How does an antibody hold a surface that mixes clustered negative charge with positive, aromatic and aliphatic side chains? The site on this ArsR/SmtB family transcription factor from an unclassified Rhizobium poses that problem: three consecutive glutamates lie among arginines, tyrosine-bearing strands and partly hydrophobic helices.

Target sequence: MAEISKLEFKDFIVSSNILLAAMAHPKRLLMLQILLEEELSVTDLANRCGIKIGTVSRHLTILRSACLVTCKPYGTTCYYSCRSSAVTKMTRTLTDIQFPDADPMWS

Starting antibody Fv: VH: EVQLQQSGAELVRPGASVKLSCTASGFPITLRSVHWVKQRPEQGLEWIGRIWLFLGEIEYDPSFQGKATITADTSSNTAYLELSSLTSEDTAVYYCTRAEGGGIPAFAYWGQGTSVTVSS VL: DIQMTQSPASLSASVGETVTITCRASGNVGPFLAWYQQKQGKSPQLLVYNANNLLDGVPSRFSGSGSGTQYSLKINSLQPEDFGSYYCQHYGSSGIATFGGGTKLEVK

Every structure and binding effect here comes from computation, not experiment. Residues are numbered sequentially along each chain, rather than by an antibody scheme. Each mutant is built on, and compared with, the incumbent, the best design so far.

## Heavy-chain 105

Heavy-chain p.Pro105Asp comes out far behind in the prediction. The CDR-H3 proline rests against target Glu39, whereas the mutant cannot be placed reliably. Aspartate probably brings unwelcome charge to the target's acidic run, Glu37 to Glu39, and may also loosen the loop.

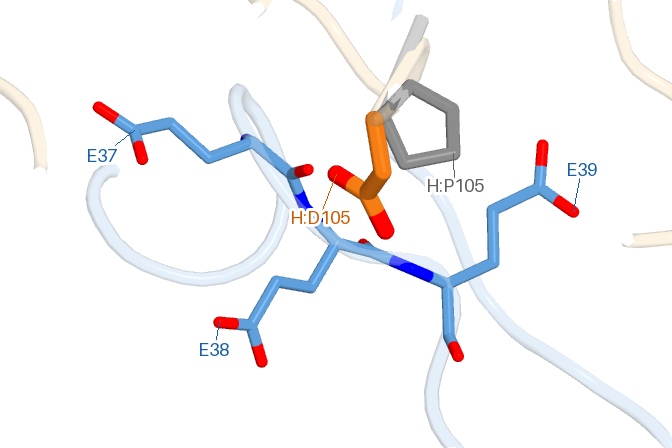
Heavy-chain p.Pro105Asp is overlaid on the earlier pose near target Glu37, Glu38 and Glu39, with the old side chain gray, the new orange and target residues blue. Only one of the repeated predictions is pictured each time, with dashes for its possible hydrogen bonds; the description keeps to bonds found in a majority of the models.

## Heavy-chain 26 and 50

With heavy-chain p.Gly26Leu + p.Arg50Ala, the prediction falls far behind, and no dependable pose emerges. Gly26 only grazes target Met105 and Trp106, while Arg50 in CDR-H2 forms a salt bridge with target Glu38. Either added bulk or lost charge could be responsible.

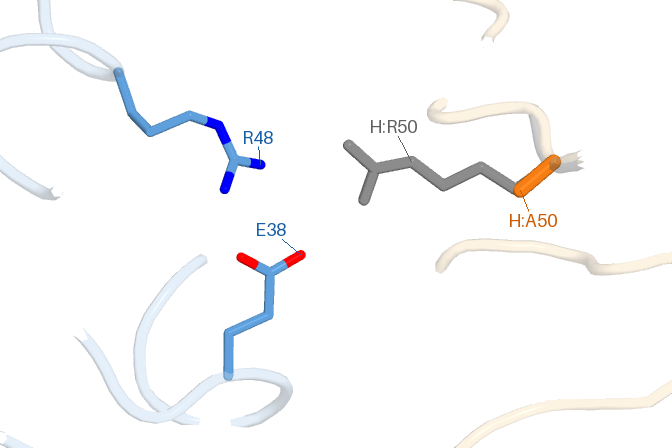
Heavy-chain p.Arg50Ala is overlaid on the earlier pose beside target Glu38 and Arg48.

## Heavy-chain 54 and 55

Heavy-chain p.Phe54Tyr + p.Leu55Met also lands far behind in the prediction. In CDR-H2, Phe54 lies against target Leu30 and Gln33, and Leu55 against Ile34. The mutant's placement is uncertain. This largely hydrophobic patch may disfavor the extra hydroxyl, the more flexible methionine, or both.

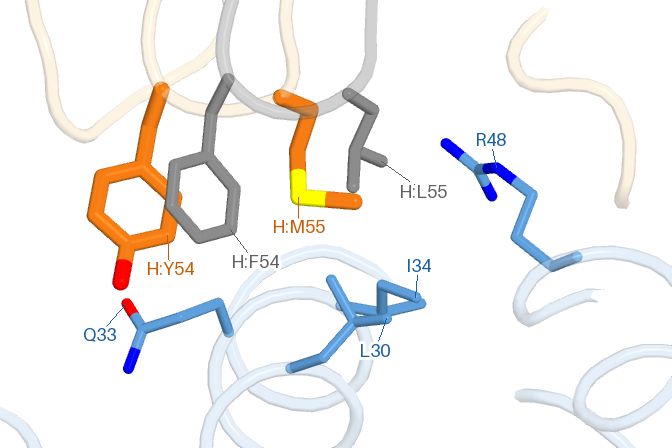
Heavy-chain p.Phe54Tyr + p.Leu55Met appears with target Leu30, Gln33, Ile34 and Arg48.

## Light-chain 30

Light-chain p.Gly30Lys comes out ahead in the prediction and becomes the incumbent. The CDR-L1 glycine offers only a backbone hydrogen bond to target Tyr74. Lysine instead packs against target Tyr79 and hydrogen-bonds to it, plausibly because a long chain with a polar tip suits both ring and hydroxyl. Elsewhere, heavy-chain Leu31 reaches target Phe99, although heavy-chain Arg50 loses its salt bridge.

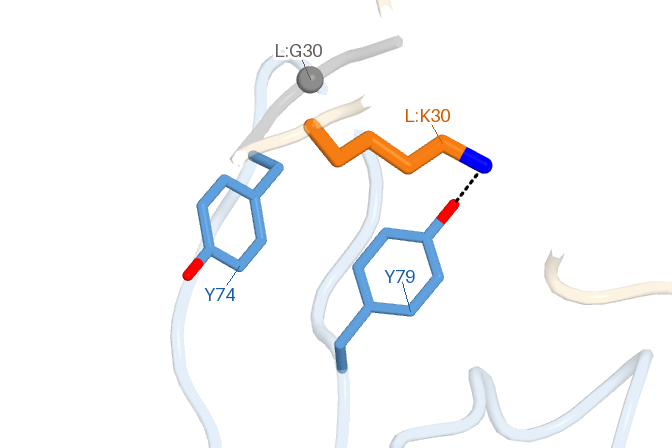
Light-chain p.Gly30Lys is shown with target Tyr74 and Tyr79.

## Position 32 in both chains

The prediction puts heavy-chain p.Arg32Asn + light-chain p.Phe32His behind. Arg32 hydrogen-bonds to target Gln33 and pairs with Glu37, which the shorter, neutral asparagine hardly reaches. Histidine keeps phenylalanine's contact with target Tyr79 and swaps packing on Glu39 for a hydrogen bond. The pose shifts. Losing arginine's network is the likelier cost, but neither substitution is tested alone.

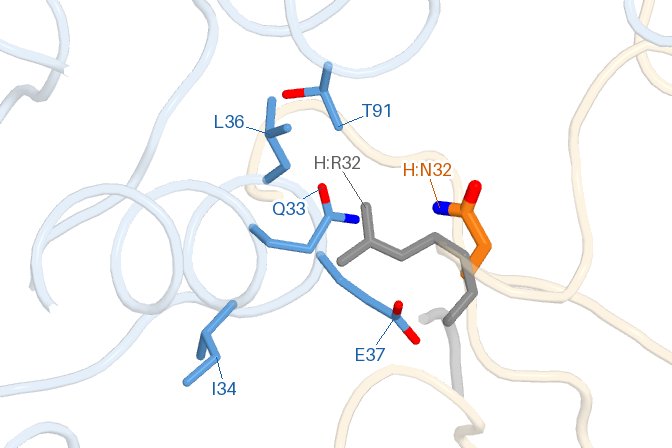
Heavy-chain p.Arg32Asn is drawn among target Gln33, Ile34, Leu36, Glu37 and Thr91.

## Heavy-chain 52 and light-chain 31

Heavy-chain p.Trp52Leu + light-chain p.Pro31Phe trails far behind in the prediction, without a trustworthy pose. Trp52 spans target Gln33, Ile34 and Glu37, and Pro31 touches target Tyr74. Leucine may cover too little surface, or phenylalanine may disturb CDR-L1; this mutant cannot distinguish the two.

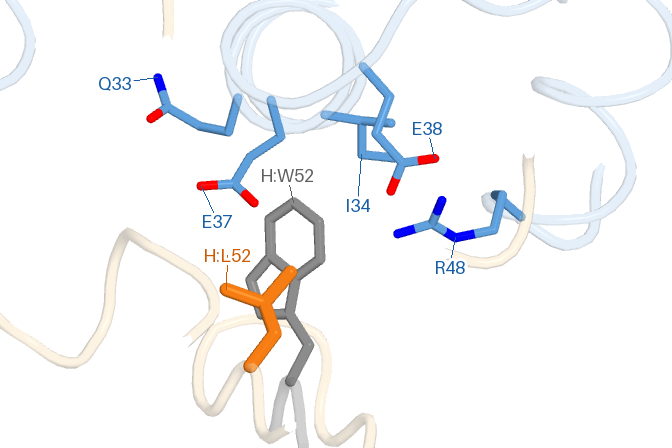
Heavy-chain p.Trp52Leu is shown with target Gln33, Ile34, Glu37, Glu38 and Arg48.

## Heavy-chain 30

Heavy-chain p.Thr30Phe comes out about level in the prediction, so the incumbent stays. The CDR-H1 threonine has no stable contact, whereas phenylalanine meets target Phe99. However, heavy-chain Pro28 and Leu31 both let go of Phe99, so the new contact seems to replace others rather than add to them.

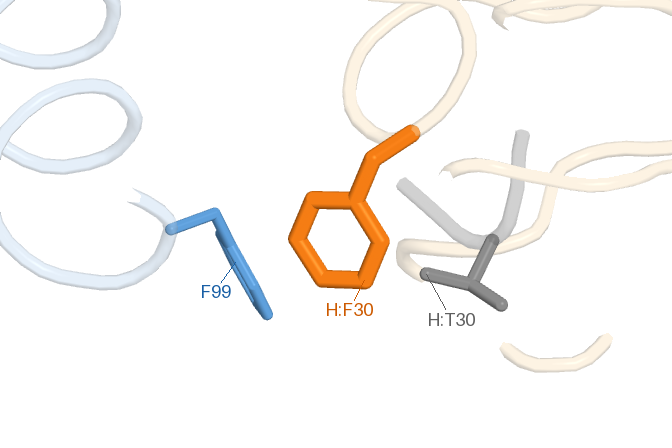
Heavy-chain p.Thr30Phe appears beside target Phe99.

## Heavy-chain 99

Heavy-chain p.Ala99Leu slips behind in the prediction. Both side chains touch target Glu37 from CDR-H3, so the larger one finds no new partner. Contacts rearrange elsewhere, with heavy-chain Pro28 leaving target Thr95 and Phe99. Extra hydrophobic bulk beside a carboxylate may nudge the antibody out of place.

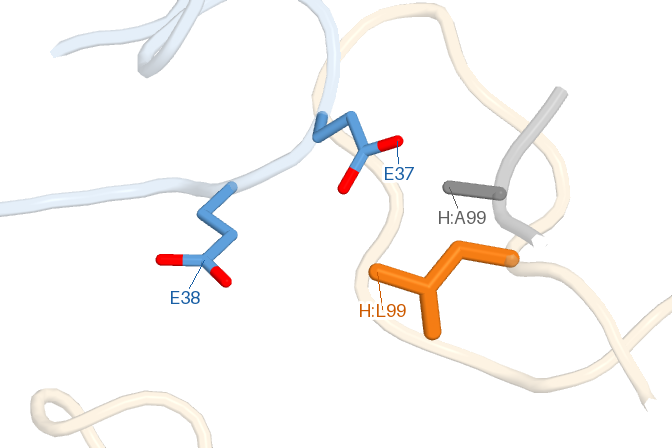
Heavy-chain p.Ala99Leu is drawn with target Glu37 and Glu38.

## Heavy-chain 30 and light-chain 31

Combining heavy-chain p.Thr30Phe + light-chain p.Pro31Phe brings the design out ahead in the prediction, and both carry forward. Phe30 again meets target Phe99. Where proline touches only target Tyr74, light-chain Phe31 lies against Lys72, Tyr74 and Tyr79.

Since p.Thr30Phe alone is level, the gain probably comes from the light-chain ring's broader coverage, alone or in combination. That also makes heavy-chain p.Trp52Leu the likelier cause of the earlier setback.

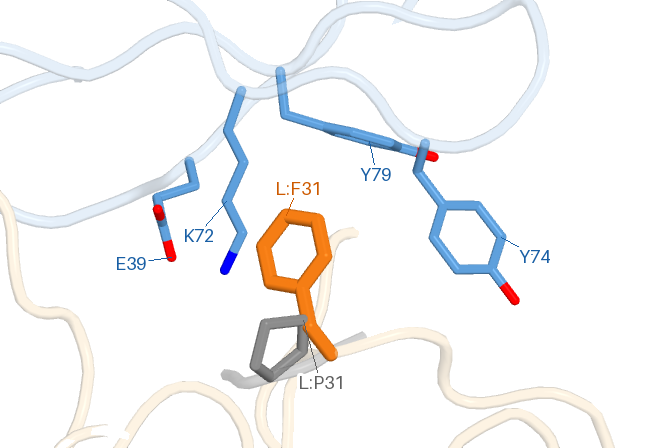
Light-chain p.Pro31Phe is shown among target Glu39, Lys72, Tyr74 and Tyr79.

## Heavy-chain 31

Heavy-chain p.Leu31Tyr drops far behind in the prediction. Leucine packs against target Gln33 and Thr91, with a backbone hydrogen bond to Gln33. Tyrosine gives these up for target Trp106, and neighboring heavy-chain Pro28, Phe30 and Arg32 all lose packing. The ring seems too bulky for this part of CDR-H1.

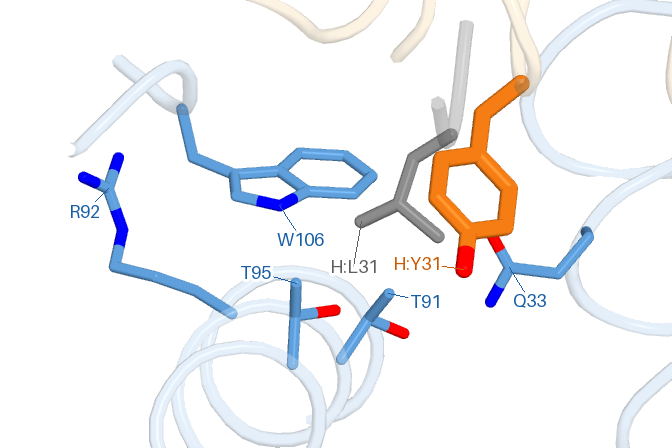
Heavy-chain p.Leu31Tyr appears with target Gln33, Thr91, Arg92, Thr95 and Trp106.

## Heavy-chain 30 and 50

For heavy-chain p.Phe30Val + p.Arg50Lys, the prediction is roughly a tie, and neither is kept. Valine preserves the contact with target Phe99. Lysine, like this incumbent's arginine, pairs with target Glu38 while sitting near the like-charged Arg48. Retaining the type of chemistry appears sufficient at both positions.

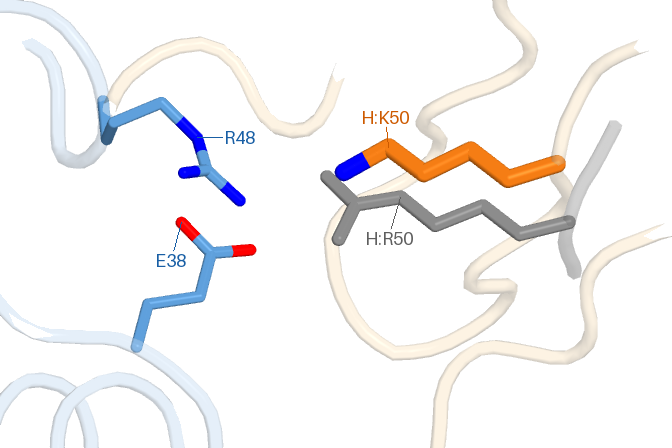
Heavy-chain p.Arg50Lys is drawn with target Glu38 and Arg48.

## Heavy-chain 31 and light-chain 94

Heavy-chain p.Leu31Asp + light-chain p.Ser94Asn moves ahead in the prediction, giving a new incumbent. Aspartate trades leucine's contacts with target Gln33 and Thr91 for packing and a hydrogen bond at Thr95. Heavy-chain Phe30 also reaches Thr95, and Arg32 regains hydrogen bonds to Gln33.

Neither serine nor asparagine at position 94 in CDR-L3 makes a lasting contact. A compact acceptor facing threonine's hydroxyl is thus the more visible explanation, though the credit cannot be separated.

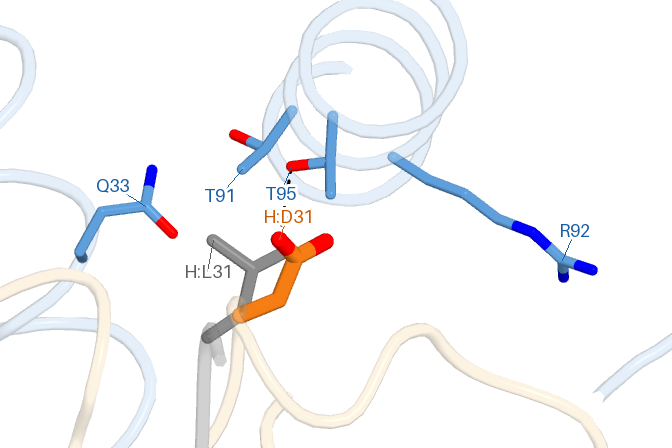
Heavy-chain p.Leu31Asp is shown with target Gln33, Thr91, Arg92 and Thr95.

## Heavy-chain 105 in a new background

On this incumbent, heavy-chain p.Pro105Asp comes out behind in the prediction. In place of proline's packing on target Glu39, aspartate touches Glu38 and hydrogen-bonds to the Glu39 backbone, but sits near that residue's negative charge. Heavy-chain Arg32 also loses its bonds to target Gln33. Repulsion plausibly outweighs the new hydrogen bond.

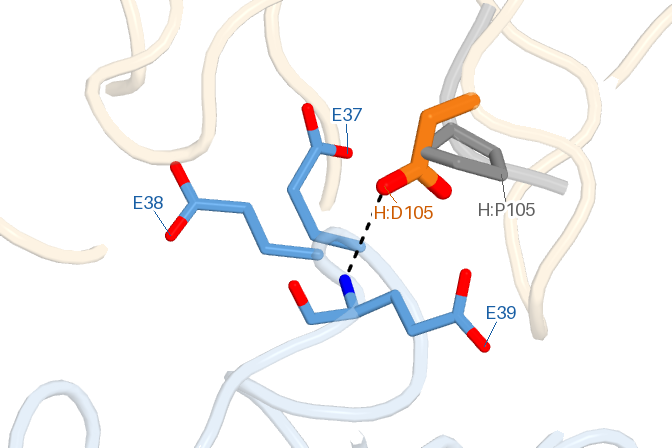
Heavy-chain p.Pro105Asp appears beside target Glu37, Glu38 and Glu39.

## Heavy-chain 33 and 52

The prediction leaves heavy-chain p.Ser33Ala + p.Trp52Phe behind. Alanine keeps the backbone hydrogen bond to target Glu37 but lacks serine's hydroxyl bond. Phenylalanine retains tryptophan's contacts with target Gln33 and Glu37 but misses Ile34. Each smaller side chain sheds an interaction, so either could contribute.

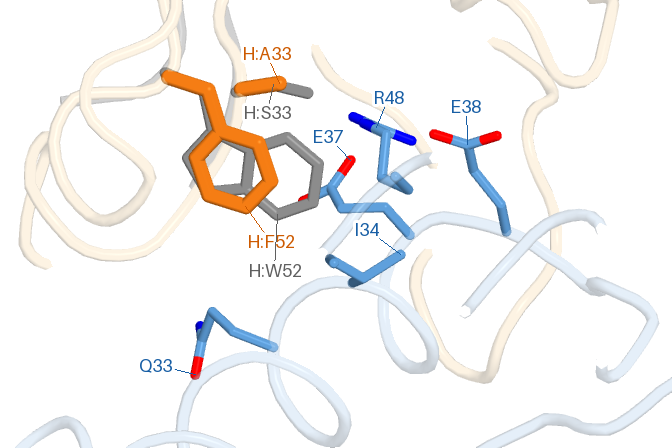
Heavy-chain p.Ser33Ala + p.Trp52Phe is drawn with target Gln33, Ile34, Glu37, Glu38 and Arg48.

## Heavy-chain 100 and 105

Heavy-chain p.Glu100Arg + p.Pro105Asp comes out far behind in the prediction and adopts a different pose. Glu100 has no consistent contact, while its arginine replacement lies near like-charged target Arg48. Position 105 leaves target Glu39 to form a salt bridge with Arg48. That bridge apparently cannot compensate for abandoning the original arrangement.

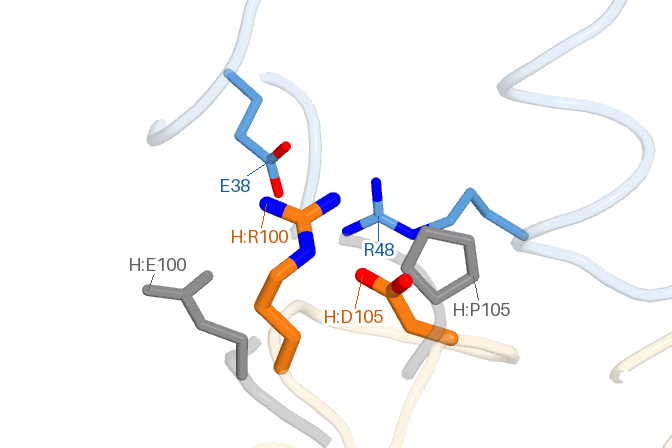
Heavy-chain p.Glu100Arg + p.Pro105Asp is shown near target Glu38 and Arg48, with the old binder overlaid on the new pose.

## What the predictions favor

The best design carries heavy-chain p.Thr30Phe + p.Leu31Asp and light-chain p.Gly30Lys + p.Pro31Phe + p.Ser94Asn. It comes out far ahead of the start in the prediction, with a confidently modelled interface.

Final sequence: VH: EVQLQQSGAELVRPGASVKLSCTASGFPIFDRSVHWVKQRPEQGLEWIGRIWLFLGEIEYDPSFQGKATITADTSSNTAYLELSSLTSEDTAVYYCTRAEGGGIPAFAYWGQGTSVTVSS VL: DIQMTQSPASLSASVGETVTITCRASGNVKFFLAWYQQKQGKSPQLLVYNANNLLDGVPSRFSGSGSGTQYSLKINSLQPEDFGSYYCQHYGSNGIATFGGGTKLEVK

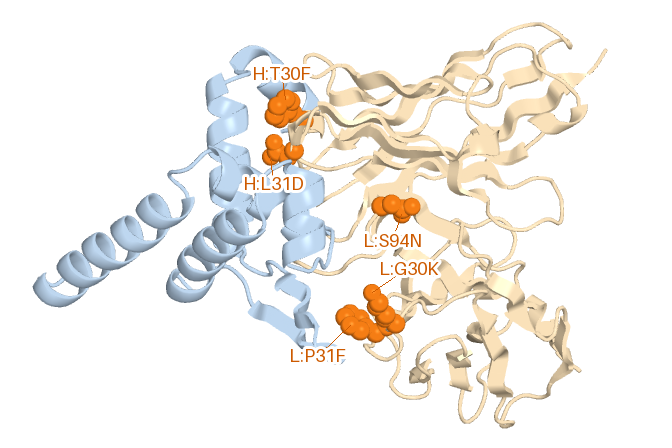
The final complex shows the target in pale blue, the antibody in pale orange and side chains that differ from the start as orange spheres.

At the target's acidic run, the predictions favor positive charge and hydrogen-bond donors: heavy-chain Arg32 and Ser33 for Glu37, and arginine or lysine at heavy-chain 50 for Glu38. Small, uncharged heavy-chain Ala99 and Pro105 sit alongside, while heavy-chain Glu57 pairs with target Arg48.

Around target Leu30, Gln33 and Ile34, they favor keeping the broad heavy-chain Trp52 and hydrophobic Phe54 and Leu55. Target Thr95 and Phe99 suit a compact polar residue at heavy-chain 31 and a hydrophobic one at 30. Target Lys72, Tyr74 and Tyr79 favor lysine at light-chain 30 followed by an aromatic ring at 31.

The predictions argue against aspartate at heavy-chain 105, a bulky ring at heavy-chain 31 and leucine at heavy-chain 99. Less conclusively, since those substitutions come in pairs, they also discourage shrinking Trp52 or removing the positive charge at heavy-chain 32 or 50.